The target was a diguanylate cyclase domain-containing protein from Escherichia coli, a member of a family known for making the bacterial messenger cyclic di-GMP. The site was an exposed β-strand edge and the helices on either side of it.

Target sequence: MIIVKAANDEDACRAGVRICQLVDNHAITHSEGHINITVTAGVSRAFPEEPLDVVIGRADRAMYEGKQTGRNRCMFIDEQNVINRV

Starting binder, a 79-residue minibinder: SLYGLSPRMRRAVEAVRPILREYAEAEGITIEFLDEENPSAVRLTDPDGRESARLVILMRPEPGGPLWAMVLSIDEKEQ

Predicted structure:
């Protein structure tokens, strides 16, 4: 068995997709009724020495485009600031 | 901070966190939430009037390794 220890953009994007799926499949129930939710994800890699606020802002832009294009999806923003659906 | 969220959306945010931890444990991934000092669960109103909440996650599969940021919008489905 080989465990991939180095993460890459594809692995991070796969995580975003799985999280969207897991939440979409969960029913949240409380005493007053169901809460039906979905998650829209934006993913970005932190570049060397990049301030955390900058990488979070980049992922935020990808997430917002996912909301505008349908919600319940994972979007990735690359080094050229191109946003694609995963 | 969860301040400003409706009670329903606050419960939704609190329900999502254990789902994320369960996923991370199953995949062997380390996830760090930006909670008390950098809260990301903030009420948003989308252009169509829906309430949503924002959550920020940092993903670092290995200590000292590469880092990814993931921003989640938690949206209520239309009824």
């Amino acid at each position: 068995m080989i465990i991939v220890k180095a993460a890459n953009d594809e692995d991070a994007c796969r995580a975003g997709v799985r999280i969207c799926q897991l939440v979409d499949n969960h029913a949240i129930t409380h005493s007053e009724g169901h809460i039906n939710i979905t998650v829209t994800a934006g993913v970005s890699r932190a570049f060397p020495e990049e301030p955390l606020d900058v990488v979070i802002g980049r992922a935020d832009r990808a997430m917002y485009e996912g909301k505008q294009t349908g919600r319940n999806r994972c979007m990735f923003i690359d080094e050229q600031n191109v946003i694609n659906r995963v | 901070s969860l301040y400003g969220l409706s009670p329903r959306m606050r419960r939704a945010v609190e329900a999502v966190r254990p789902i994320l931890r369960e996923y991370a444990e199953a995949e062997g991934i380390t996830i760090e939430f930006l909670d008390e000092e950098n809260p990301s669960a903030v009420r948003l109103t989308d252009p169509d009037g829906r309430e949503s909440a924002r959550l920020v996650i940092l993903m670092r599969p290995e200590p000292g390794g590469p880092l990814w940021a993931m921003v989640l919008s938690i949206d209520e489905k239309e009824q």

All structures and effects described here came from a structure prediction model, and real binding may differ.

In the starting complex, the binder's fourth strand paired with the target's backbone between Asn36 and Ala46. On one side, the binder's first helix lay against target Ile19, Leu22 and Val23. On the other, its sheet covered target Leu52, Ile56 and Met63 and formed salt bridges with target Asp60, Lys67 and Arg71. Each candidate added mutations to the running best, initially the starting binder, and was compared with it.

## Candidate 1: V16M/D75K

V16M/D75K was predicted to leave binding about the same. In the binder's first helix, Val16 had rested on target Val23, whereas methionine reached Ile37 and Val39. On the pairing strand, Lys75 kept its backbone bond to target Thr38 but lost aspartate's hydrogen bond to Thr40 and salt bridge to Lys67, and brought positive charge near Arg71. Either both changes mattered little or they offset each other.

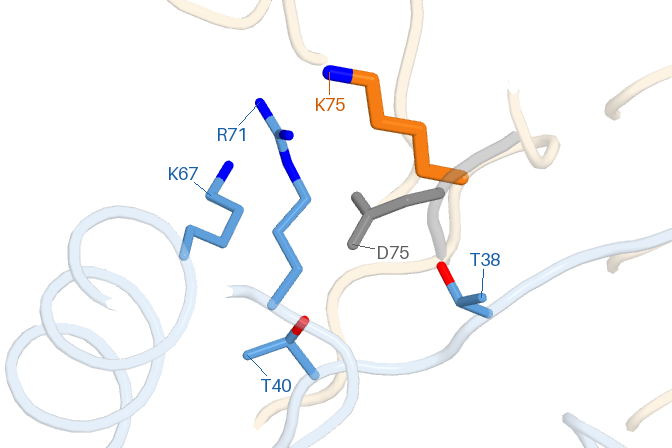
D75K near target Thr38, Thr40, Lys67 and Arg71, with the old side chain in gray, the new one in orange and target residues in blue. Each close-up shows one of several predicted models, with close polar atoms joined by dashes; a bond that most other predictions lack is treated as absent in the text.

## Candidate 2: M70N

Predicted binding hardly changed with M70N. Binder Met70 had extended from the pairing strand to target Ala15, Gly16, Ile19, Ala41 and Val43, while the shorter, polar asparagine only grazed this hydrophobic surface. The contacts did not explain why the loss was tolerated, and the binder kept methionine.

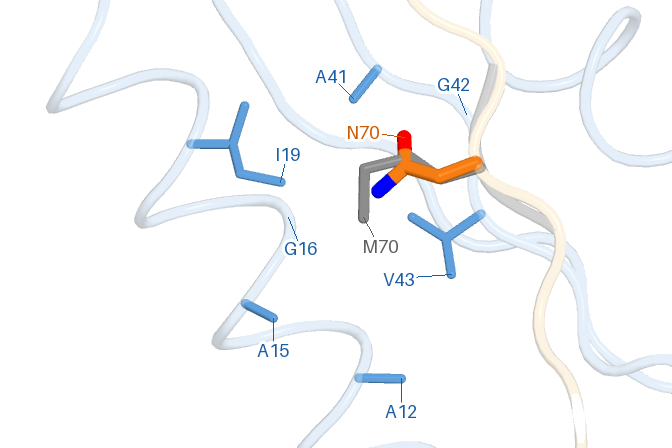
M70N beside target Ala15, Gly16, Ile19, Ala41 and Val43.

## Candidate 3: W68V

W68V made no appreciable difference to predicted binding. Binder Trp68 had covered target Ala7, Asn8, Asp9, Ala12, Ser44 and Arg45, hydrogen bonding to Asp9. Valine retained only Ala12, although binder Pro66 now met target Arg45. Extensive contact evidently did not make the tryptophan essential, but it stayed in the running best.

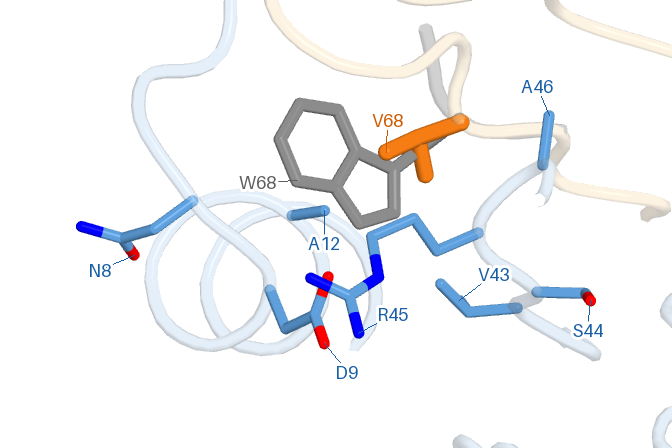
W68V among target Asn8, Asp9, Ala12, Ser44 and Arg45.

## Candidate 4: L58F/E62Q

The pair L58F/E62Q was predicted to neither strengthen nor weaken binding. In the binder's third strand, Phe58 kept leucine's contact with target Leu52 and added Ile56, which binder Ala69 ceased to touch. In the following loop, Gln62 met target Ala6 and hydrogen bonded to the backbone of Lys5, which glutamate had only brushed. Neither mutation was kept.

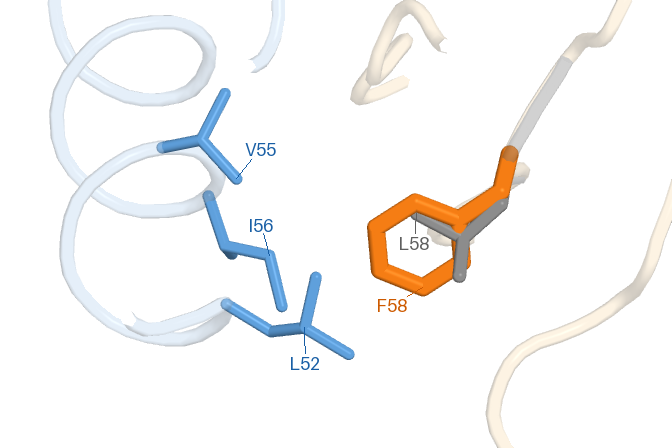
L58F next to target Leu52, Val55 and Ile56.

## Candidate 5: M59Q/L72H

M59Q/L72H was predicted to weaken binding. Binder residue 59 lay at the fringe of target Ala12 and Ala15 both before and after. On the pairing strand, His72 still met target Val39 but lost leucine's contact with Ala41, and binder Met70 lost target Gly16. A polar ring may have suited this hydrophobic spot poorly, though M59Q could also have contributed.

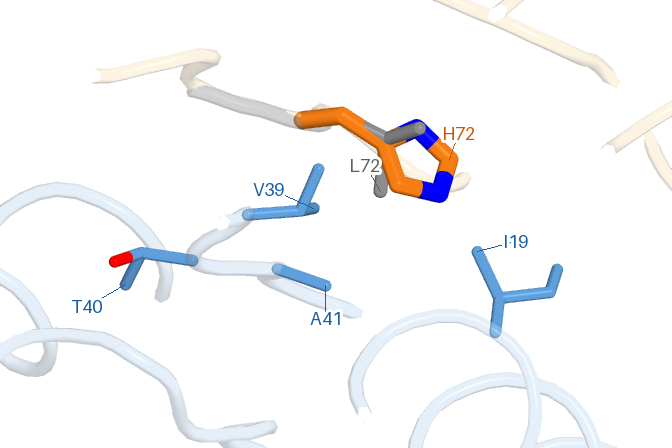
L72H facing target Ile19, Val39, Thr40 and Ala41.

## Candidate 6: E62R/D75E

E62R/D75E was predicted to improve binding and became the running best. The binder's loop residue 62 went from skimming target Lys5 to having no persistent partner. Glu75 preserved aspartate's bonds to target Thr38 and Thr40 and its contact with Arg71, but not the salt bridge to Lys67. These contacts did not account for the gain, and neither mutation could be credited alone.

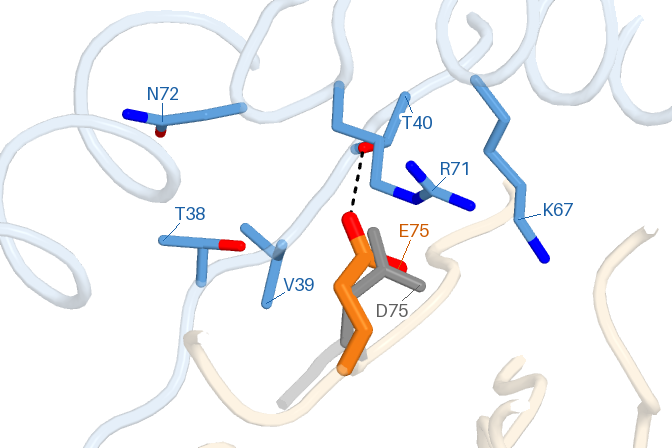
D75E near target Thr38, Thr40, Lys67 and Arg71.

## Candidate 7: L44P/D46M

With L44P/D46M, both in the binder's second strand, predicted binding held level. Proline gave up leucine's faint contact with target Met63 and Lys67, and methionine removed aspartate's salt bridges to Lys67 and Arg71. Elsewhere, binder Arg62 gained a hydrogen bond to target Asn8 and a salt bridge to Asp11, which may have compensated. The running best stood.

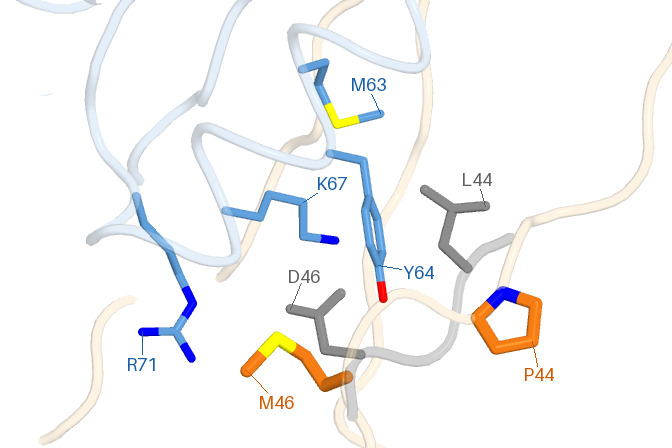
L44P/D46M beside target Met63, Tyr64, Lys67 and Arg71.

## Candidate 8: L58V/R62W

L58V/R62W was predicted to impair binding. Binder Val58 still touched target Leu52, and Trp62, like the arginine before it, found no lasting partner. The contacts offered no clear cause. Valine may have filled its space less well, or the loop may have been a poor place for a bulky aromatic.

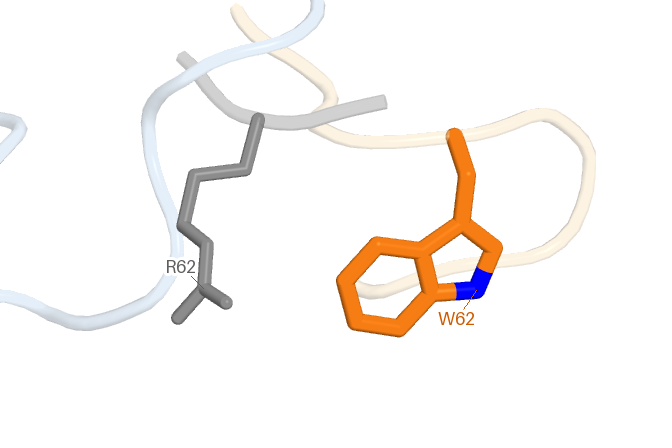
R62W, with the old binder laid onto the new pose and no target residue close enough to draw.

## Candidate 9: L34N

The single mutation L34N was predicted to weaken binding. This binder loop position only brushed target Ile56 with either side chain, so the contacts did not explain the result. Leucine may have supported the binder's own fold, or suited the nearby hydrophobic surface better than a polar amide.

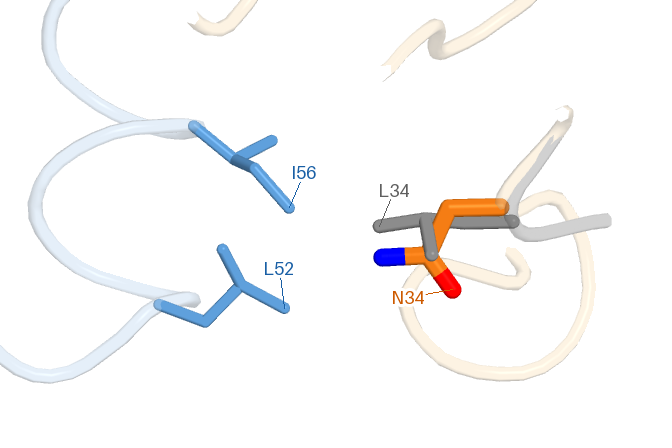
L34N near target Leu52 and Ile56.

## Candidate 10: Y23R/I74A

Y23R/I74A was predicted to impair binding. Tyr23, in the binder's first helix, had lain across target Ala15, Arg18 and Leu22. Arginine kept only Leu22 and put like charge beside Arg18, although binder Glu27 gained a salt bridge to that residue. On the pairing strand, alanine scarcely reached target Ile37 and Val39, which Ile74 had covered. Both lost packing and charge repulsion were plausible causes.

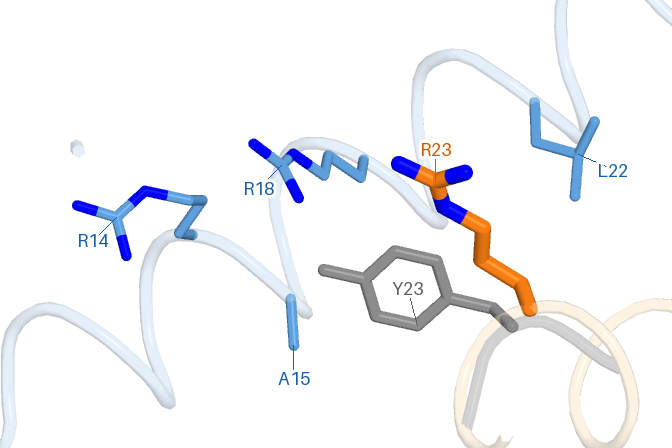
Y23R facing target Arg14, Ala15, Arg18 and Leu22.

## Candidate 11: P61L

P61L was predicted to strengthen binding and joined E62R/D75E in the running best. Pro61, in the loop before the binder's pairing strand, had made no consistent contact with the target. Leucine settled against target Ala7, Asp11 and Ala12. Its branched side chain probably buried surface that proline could not reach, and removing the proline ring may also have relaxed the loop.

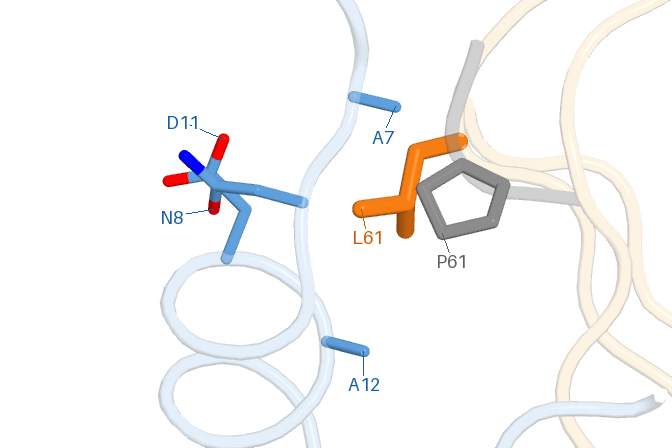
P61L beside target Ala7, Asn8, Asp11 and Ala12.

## Candidate 12: Y3D/I57V

Y3D/I57V left predicted binding essentially unchanged. Neither binder position, one near the N-terminus and one in the third strand, engaged the target before or after. Small shifts elsewhere, including a hydrogen bond from binder Arg62 to the backbone of target Lys5, brought no net benefit, and the pair was dropped.

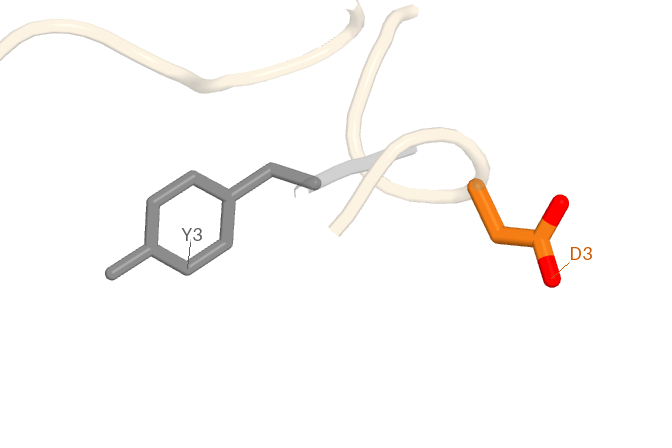
Y3D, with the old binder laid onto the new pose and no target residue near enough to show.

## Candidate 13: P18A/I31L

No change in binding was predicted for P18A/I31L. Binder positions 18, in the first helix, and 31, in the first strand, stayed clear of the target. Alanine generally suits a helix better than proline, but any such advantage did not show here, and neither mutation was retained.

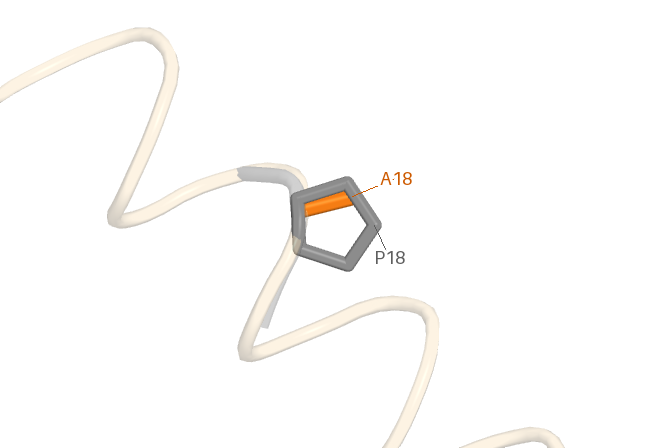
P18A, with no target residue within drawing distance.

## Candidate 14: R11A/S52T

R11A/S52T was predicted to bind much like the running best, which stayed in place. Alanine in the binder's first helix largely gave up Arg11's contact with target His30. In the third strand, threonine lost Ser52's hydrogen bond to target Lys67. Both interactions seemed dispensable.

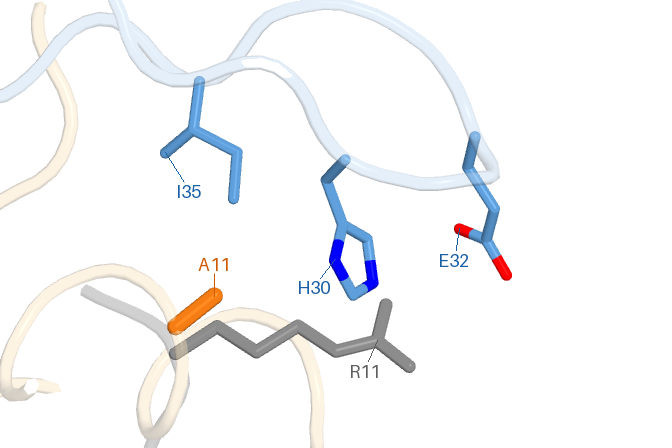
R11A near target His30, Glu32 and Ile35.

## Candidate 15: L44R

L44R had little effect on predicted binding and was not kept. Binder Leu44 had lightly touched target Met63 and Lys67, whereas arginine engaged nothing consistently. Binder Glu75 traded its hydrogen bond to target Thr40 for a salt bridge to Lys67. As the earlier proline had suggested, position 44 appeared permissive.

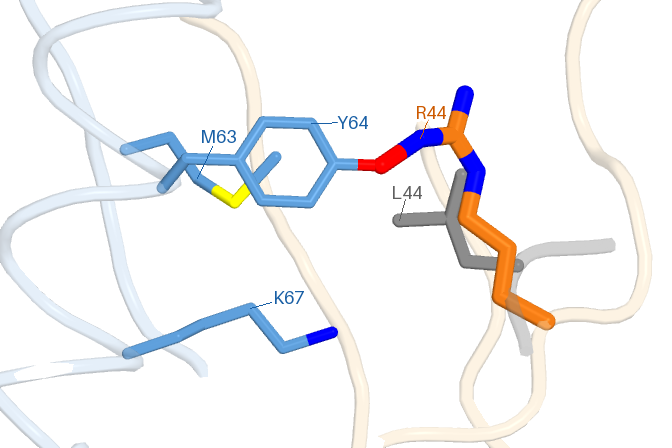
L44R beside target Met63, Tyr64 and Lys67.

## Candidate 16: Y3D/T45I

Predicted binding was similar after Y3D/T45I. Binder residue 3 again stayed off the target, as did residue 45 in the second strand. Binder Met59 lost contact with target Ala15 at no evident cost, and the running best carried on.

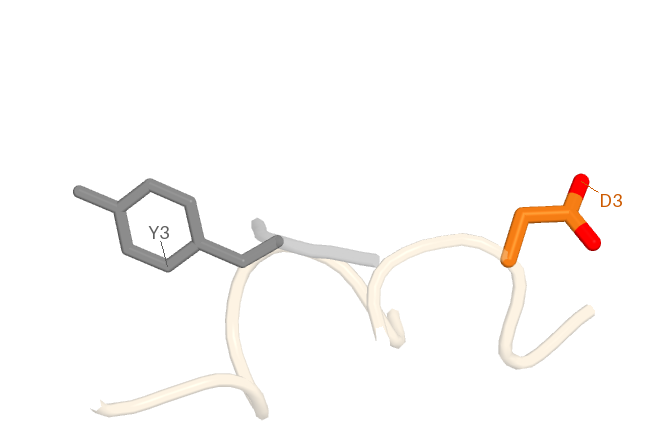
Y3D, shown with the old binder laid onto the new pose and no target residue in range.

## Candidate 17: S52T/L58P

S52T/L58P was predicted to weaken binding. Binder Thr52 again lost the hydrogen bond to target Lys67, and Pro58 lost leucine's contact with target Leu52. Because S52T had been tolerated alongside R11A, proline was the likelier cause. Lacking a backbone NH, it may also have disturbed the binder's third strand.

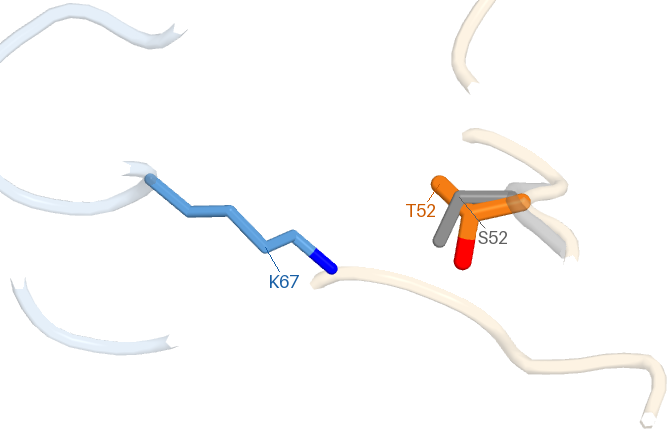
S52T next to target Lys67.

## Candidate 18: T45I/I57V

T45I/I57V was predicted to neither improve nor impair binding, so it was set aside. Both binder strand positions remained out of contact with the target, as in their earlier pairings. Binder Met59 drew away from target Ala12 and Ala15 without an apparent penalty.

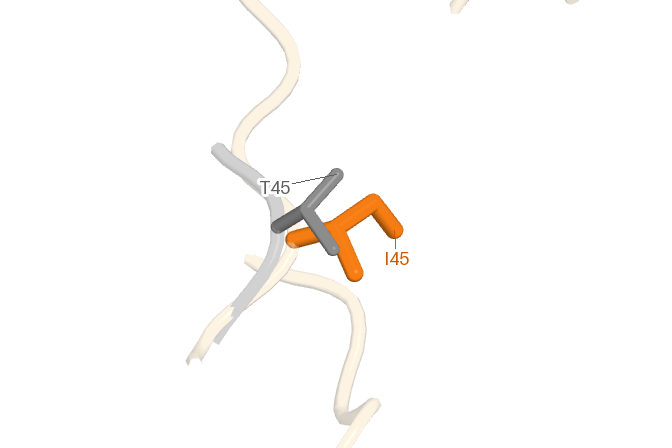
T45I, with no target residue close enough to draw.

## The resulting design

The best design overall carried P61L/E62R/D75E. It was predicted to bind far better than the starting binder, with a confidently modelled interface.

Final sequence: SLYGLSPRMRRAVEAVRPILREYAEAEGITIEFLDEENPSAVRLTDPDGRESARLVILMRLRPGGPLWAMVLSIEEKEQ

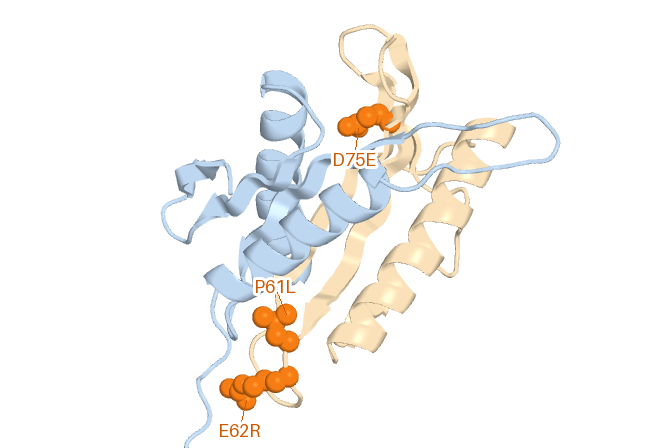
The whole final complex, with the target in pale blue, the binder in pale orange and the side chains changed by P61L/E62R/D75E as orange spheres.

## What this target wants

The predictions favored a binder strand paired with the target's edge from Asn36 to Ala46, flanked by hydrophobic side chains. The clearest single gain came from leucine at binder position 61, against target Ala7, Asp11 and Ala12. Leucine was also preferred to asparagine at binder position 34. Paired mutations suggested, less firmly, leucine or phenylalanine at 58 for target Leu52, Leu72 and Ile74 over the target's strand, and Tyr23 against its helix near Arg18 and Leu22.

Among charged residues, the predictions favored binder Arg62 and Glu75 together, with the glutamate near target Thr40 and Arg71. Individual polar contacts around target Lys67 appeared negotiable, as did the large side chains of binder Trp68 and Met70. Changes at binder positions 3, 18, 31, 45 and 57, away from the target, offered nothing.

The changes to avoid were those seen in candidates predicted to bind less well: asparagine at binder position 34 and, with the blame shared or uncertain, arginine at 23, valine or proline at 58, glutamine at 59, tryptophan at 62, histidine at 72 and alanine at 74.